Designing a minibinder against a phage protein from Enterobacterales

The site on this phage protein from Enterobacterales posed a problem of mixed chemistry. Leucine and methionine side chains on a short helix lay near a strand rich in lysine and arginine, with a phenylalanine on a neighbouring loop. Greasy groups favor burial, whereas charged groups are costly to strip of water, and a binder had to deal with both.

Target sequence: MARRQKKNAPSIVATITGKITVFPKRIKCQTGKVMAVATMQAQSDKRSDYPLRVVGFDEMALSVMLLQKDQVITVTGKASYWQGYQLAVSSIAQ

Starting minibinder, 66 residues: DNEYPTYPYKSSKEAMKRLKPGYAAILVRDKNGNRAAQYVPKSELDEIVAEFEGSPKYEVVEVLEN

The two are predicted to dock like this:
Amino acid sequence: MARRQKKNAPSIVATITGKITVFPKRIKCQTGKVMAVATMQAQSDKRSDYPLRVVGFDEMALSVMLLQKDQVITVTGKASYWQGYQLAVSSIAQ
Amino acid sequence: DNEYPTYPYKSSKEAMKRLKPGYAAILVRDKNGNRAAQYVPKSELDEIVAEFEGSPKYEVVEVLEN
């Protein structure tokens, strides 16, 4: 159990499974990078499922844009906390 | 605004119903058969189409306007 991930550096990698609950959106970045965001209801062994922002950049953003509501996926990426939990994904398993 | 919505679609007719003035819909499909329509301002259409076309994982099936 990694109960201390919230206090660790943003480089913590997590693998999370859950159901997509919000249709993806492309986000216009000031940097010109391609960015997309979807929301999943992330599964938890110990507590109620929780909302997790799934964030993709560049090639991963295109993959995030094609996720569909109610789709169950497994994502791996760098975890962080900013107004809730989020994951900058490096891979998506469908 | 700075957020461009993406929705699944079953047909181009369905995707056209969501199309607003000043926007275009980019209908894409991945290798798994997932289909989505991304709604973008017409002024950015060529740039965003090029992003999808530059990726070997996705196919632009159709572009809808008006």

Every structure described here, like every gain, loss or neutral result, was a computational estimate and not a measurement. Each variant carried one swap in the binder and was compared with the working design, meaning the best design up to that point.

1. The predicted outcome of arginine in place of Val28 was a loss of binding. The valine had rested against target Leu66, and with arginine no reliable bound arrangement emerged. A long, charged side chain was presumably a poor partner for that leucine.

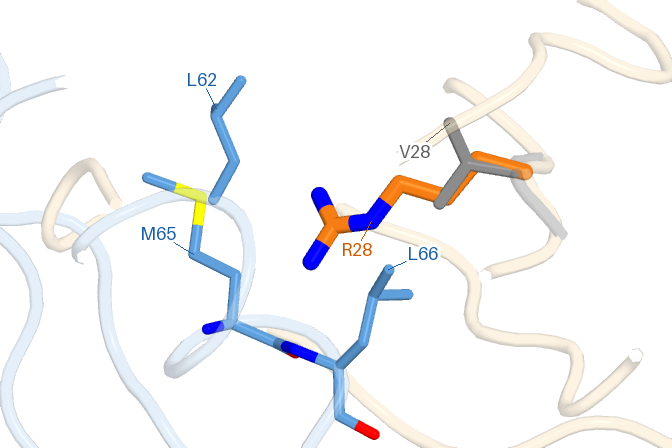
Arginine (orange) in place of Val28 (gray), overlaid on the earlier pose, with target Leu62, Met65 and Leu66 (blue). Dashes in these pictures mark polar contacts in a single prediction; the text follows the consensus of the predictions, so the two can differ.

2. The variant with glutamate in place of Tyr4 was predicted to bind worse. The tyrosine had lain against target Arg26 and Lys28, with a main-chain hydrogen bond to Arg26. The variant could not be placed with confidence, suggesting that a complementary charge was no substitute for the ring's packing.

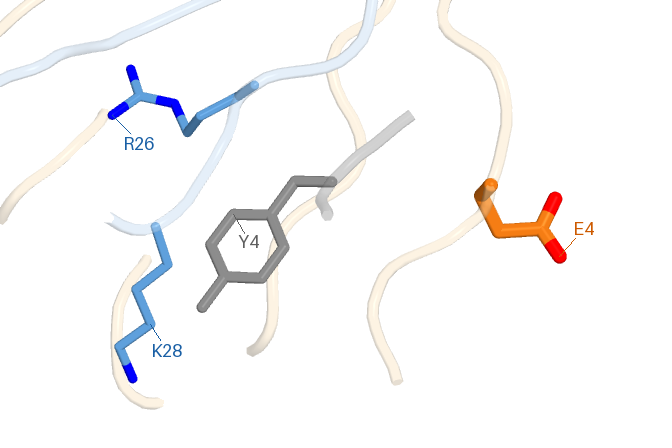
Glutamate in place of Tyr4, overlaid on the earlier pose, with target Arg26 and Lys28.

3. Against the working design, the computed outcome for proline in place of Phe52 was a loss. The phenylalanine, on the binder's second helix, had covered target Leu62, and the variant found no convincing pose. Proline removed the ring and, lacking a backbone NH, may also have disturbed the helix.

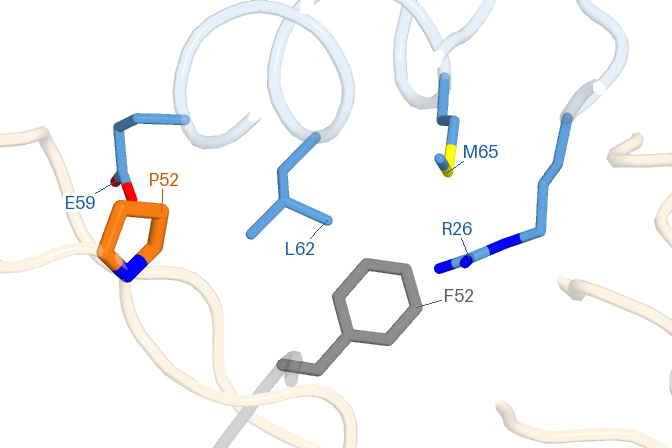
Proline in place of Phe52, overlaid on the earlier pose, with target Arg26, Glu59, Leu62 and Met65.

4. Leucine in place of Val28 brought no real change in predicted binding. This position on the second strand lost steady contact with target Leu66, while binder Tyr58 gained a hydrogen bond to the backbone of target Leu62. The changes may have offset each other, and valine stayed.

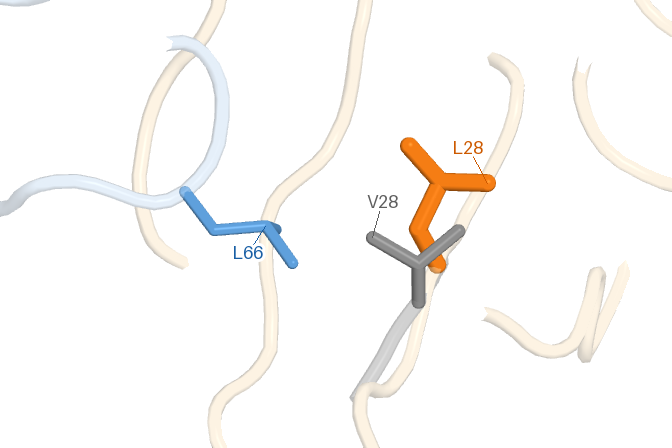
Leucine in place of Val28, with target Leu66.

5. With glutamate in place of Ile48, the design was expected to bind worse. The isoleucine, on the second helix, had pressed against target Arg26, and without it the pose became uncertain. Although glutamate can pair with arginine, this position seemed to need a compact nonpolar surface.

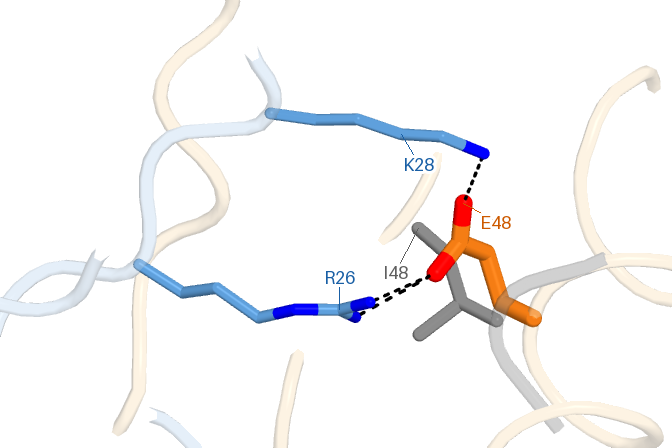
Glutamate in place of Ile48, with target Arg26 and Lys28.

6. The modelled binding outcome for threonine in place of Ala36 was a gain. On the third strand, alanine had only grazed target Met65 and Leu66, whereas the larger threonine packed against Leu66. The binder also shifted: its Tyr4 gained contact with target Lys25 and Met65, and its Pro5 with target Phe23. In exchange, binder Asn2 lost its main-chain hydrogen bond to target Lys28, and binder Glu3 lost its salt bridge to target Lys25 and its contact with Ile27. The new packing apparently outweighed these losses, and threonine was carried forward.

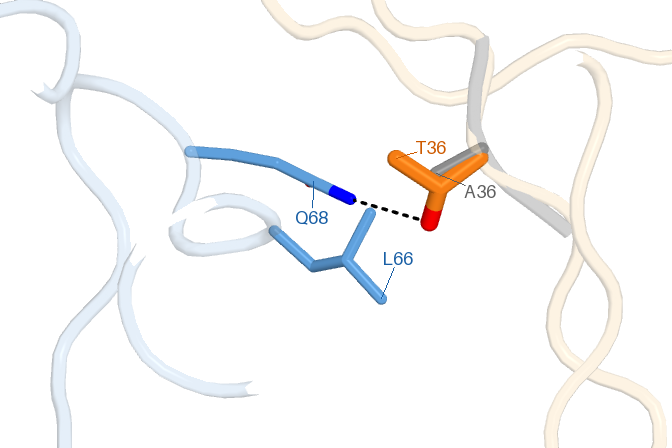
Threonine in place of Ala36, with the old binder overlaid on the new pose beside target Leu66 and Gln68.

7. The outcome of phenylalanine in place of Tyr7 was essentially unchanged predicted binding. Either ring, on the first strand, lay against target Phe23, so the hydroxyl appeared to matter little. Binder Val28 regained contact with target Leu66 without evident benefit, and tyrosine was retained.

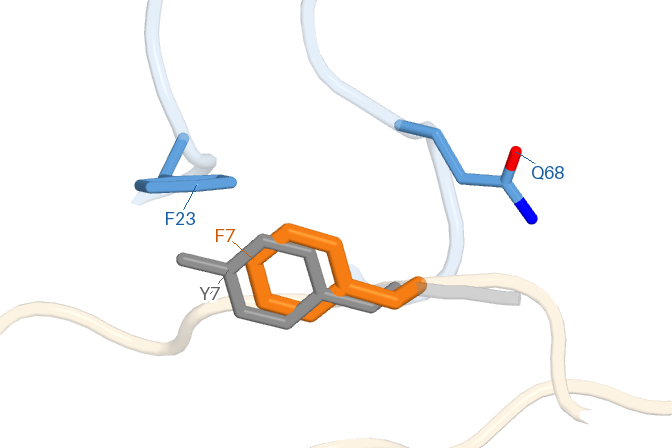
Phenylalanine in place of Tyr7, with target Phe23 and Gln68.

8. The variant with phenylalanine in place of Gln38 was predicted to bind better. In the working design, this third-strand glutamine had touched target Met65 and Leu66 and hydrogen-bonded to the Met65 backbone. Phenylalanine gave up the bond but kept the packing, probably matching those greasy side chains better. Binder Thr6 also picked up contact with target Pro24, as did binder Val28 with target Leu66. The swap was kept.

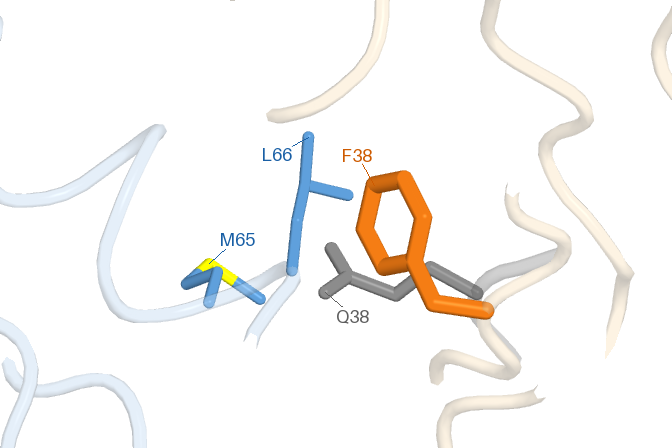
Phenylalanine in place of Gln38, with target Met65 and Leu66.

9. Relative to the working design, tyrosine in place of Phe52 was a computed gain. The ring still covered target Leu62 and Leu66, and its new hydroxyl hydrogen-bonded to the Leu62 backbone. Adding a polar anchor without sacrificing packing was the likely advantage. Elsewhere, binder Thr6 traded target Pro24 for Gln68. The tyrosine joined the working design.

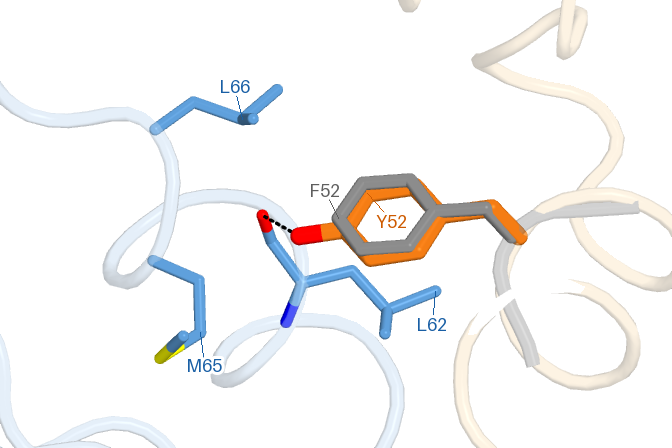
Tyrosine in place of Phe52, with target Leu62, Met65 and Leu66.

10. The predicted outcome of lysine in place of Tyr4 was weaker binding. From its loop, the tyrosine had spanned target Lys25, Arg26 and Met65; lysine lay against target Phe23 instead. Binder Thr6 lost its hydrogen bond to the target's Met65 backbone and its packing with Leu66 and Gln68. As with glutamate, removing the ring seemed to unsettle the interface.

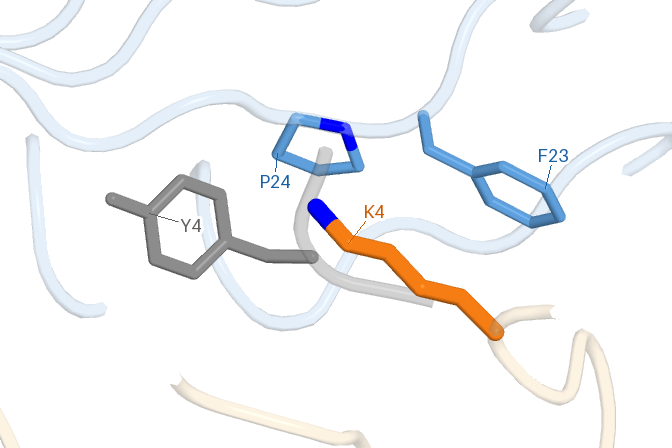
Lysine in place of Tyr4, with the old binder overlaid on the new pose beside target Phe23 and Pro24.

11. The variant with tyrosine in place of Ile48 was predicted to bind far worse. Tyrosine still touched target Arg26, but the binder moved. Its Asn2 and Glu3 returned to the target's basic strand, while its Tyr4 lost target Arg26 and Met65 and its Thr6 lost the bond to the Met65 backbone. The bulky ring probably could not fit where isoleucine had.

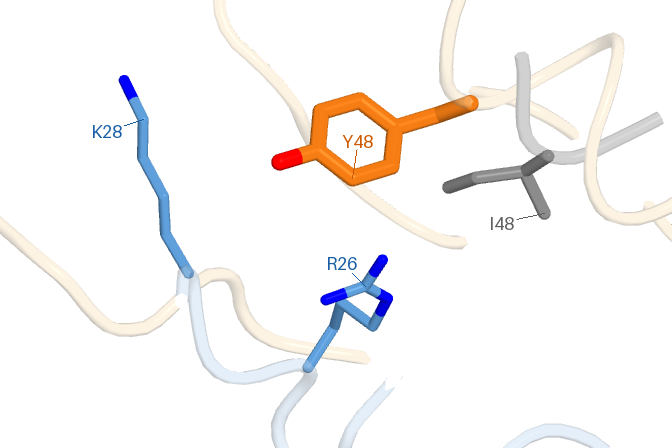
Tyrosine in place of Ile48, with target Arg26 and Lys28.

12. The modelled binding outcome for aspartate in place of Pro5 was a loss. Proline had sat against target Phe23, which aspartate scarcely reached. Binder Thr6 switched its hydrogen bond from the backbone of target Met65 to that of Leu67 and left Gln68, and binder Glu44 lost its salt bridge to target Arg26. Proline likely supplied both a nonpolar face and stiffness in this loop.

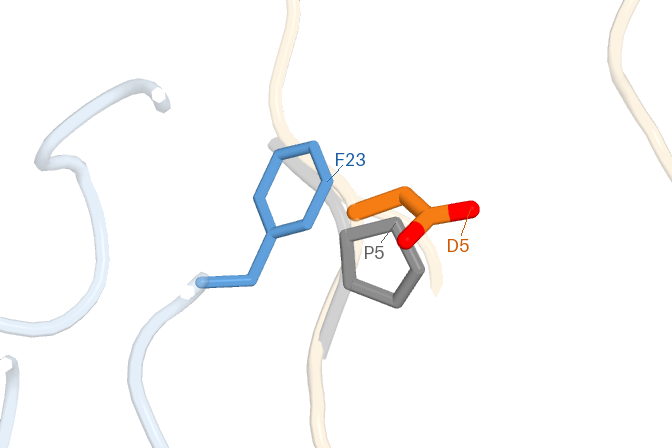
Aspartate in place of Pro5, with target Phe23.

13. The outcome of phenylalanine in place of Val28 was a large loss of predicted binding. Valine had only brushed target Leu66 in the working design, yet the larger ring left no trustworthy pose. A light contact, it seemed, did not imply spare room.

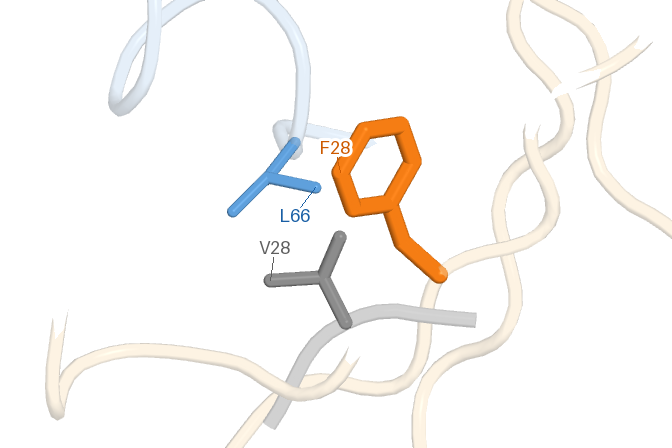
Phenylalanine in place of Val28, with target Leu66.

14. With threonine in place of Tyr4, the design was expected to bind worse. Packing against target Lys25, Arg26 and Met65 gave way to a glancing contact with Gln68, and binder Thr6 lost its hold on the target's Met65 backbone and Leu66. Since acidic, basic and neutral replacements had all fallen short, the missing ring was the simplest common explanation.

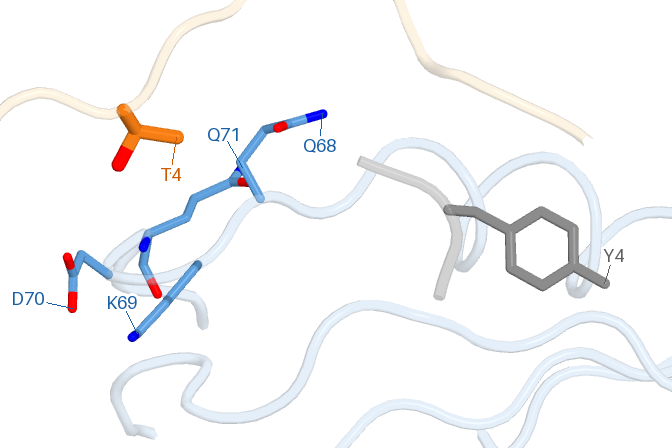
Threonine in place of Tyr4, with the old binder overlaid on the new pose beside target Gln68, Lys69, Asp70 and Gln71.

15. Against the working design, lysine in place of Glu51 was a large computed loss. The glutamate, on the second helix, had formed a salt bridge with target Arg26, and the variant had no dependable bound position. Reversing the charge presumably turned attraction into repulsion.

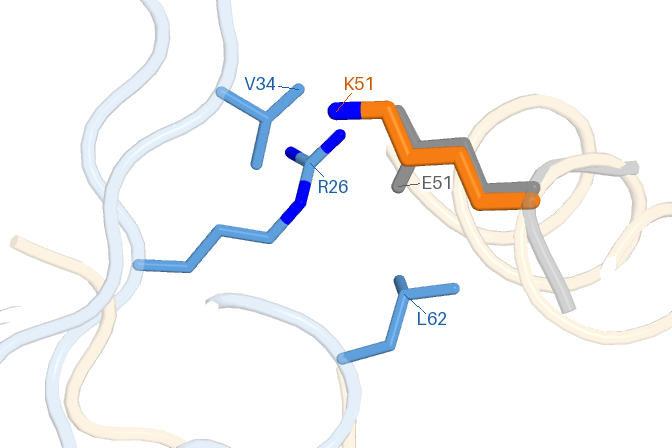
Lysine in place of Glu51, overlaid on the earlier pose, with target Arg26, Val34 and Leu62.

16. The predicted outcome of alanine in place of Thr6 was a gain in binding. This first-strand threonine had hydrogen-bonded to the backbone of target Met65 and touched Leu66, Leu67 and Gln68, whereas alanine kept only Leu66. The contacts did not explain the improvement. Alanine was carried forward.

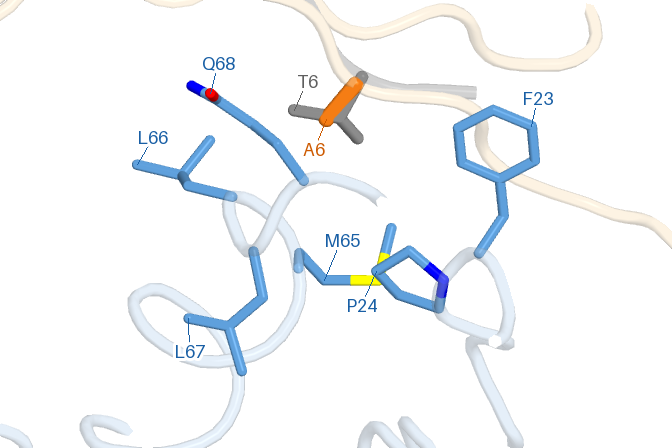
Alanine in place of Thr6, with target Phe23, Pro24, Met65, Leu66, Leu67 and Gln68.

17. The variant with methionine in place of Val28 was predicted to bind worse. Methionine still met target Leu66, and binder Asp1 gained a salt bridge to target Lys25. However, binder Tyr4, Thr36 and Tyr58 lost contact with target Lys25, Leu66 and Leu62, respectively. The longer side chain may have crowded the surrounding interface.

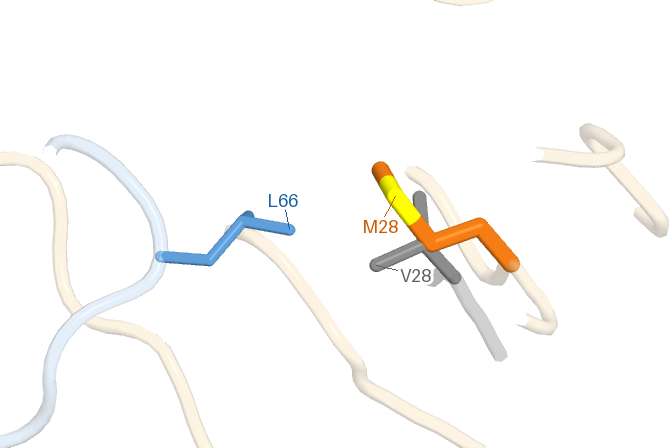
Methionine in place of Val28, with target Leu66.

18. The computed binding outcome for glutamine in place of Asn34 was a wash. The asparagine, on the third strand, had made no lasting contact with the target, and glutamine only skimmed target Gln94. The position appeared peripheral, and asparagine stayed.

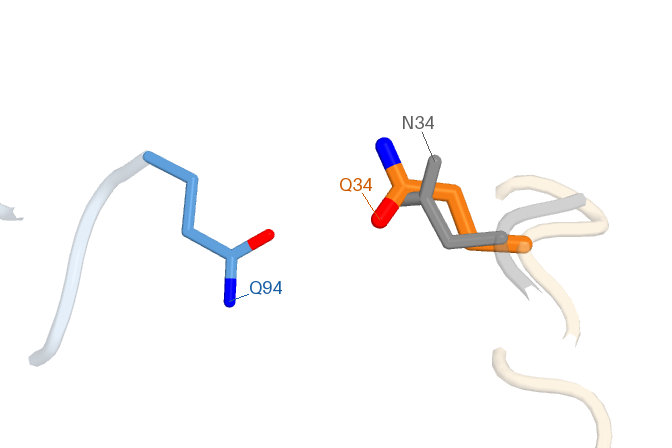
Glutamine in place of Asn34, with target Gln94.

The best design overall was variant 16, which combined Ala6, Thr36, Phe38 and Tyr52. It was predicted to bind far better than the starting design, and its interface was modelled with confidence.

Final sequence: DNEYPAYPYKSSKEAMKRLKPGYAAILVRDKNGNRTAFYVPKSELDEIVAEYEGSPKYEVVEVLEN

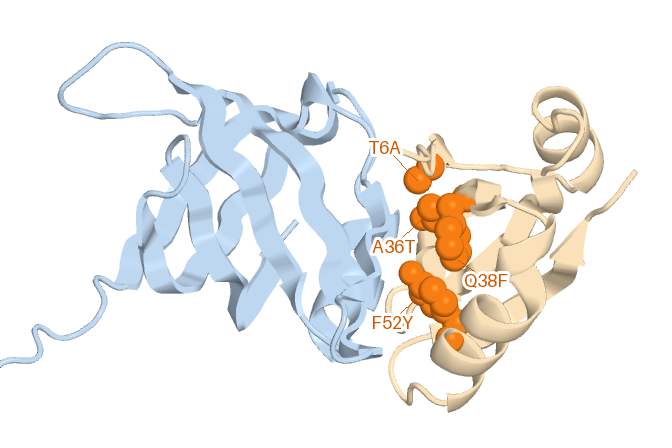
The whole final complex, with the target pale blue, the binder pale orange and the side chains that differ from the start as orange spheres.

The predictions favored a binder that covered the target's Leu62, Met65 and Leu66 with well-fitted, largely nonpolar side chains. On the binder, that meant rings at Phe38, Tyr52 and Tyr58, with these tyrosines also hydrogen-bonding to the target helix, and smaller residues at Ala6, Val28 and Thr36 around target Leu66. Binder position 28 tolerated leucine but fared worse with arginine, methionine and especially phenylalanine.

Near the binder's amino terminus, the models favored Tyr4 across target Lys25, Arg26 and Met65, with binder Pro5 and either tyrosine or phenylalanine at position 7 against target Phe23. Target Arg26 was met by the binder's compact, nonpolar Ile48 and by salt bridges from its Glu44, Glu47 and Glu51. The binder changes that the predictions argued against were removing the ring at 4 or 5, putting an acid or a bulky ring at 48, reversing the charge at 51 and placing proline in the helix at 52.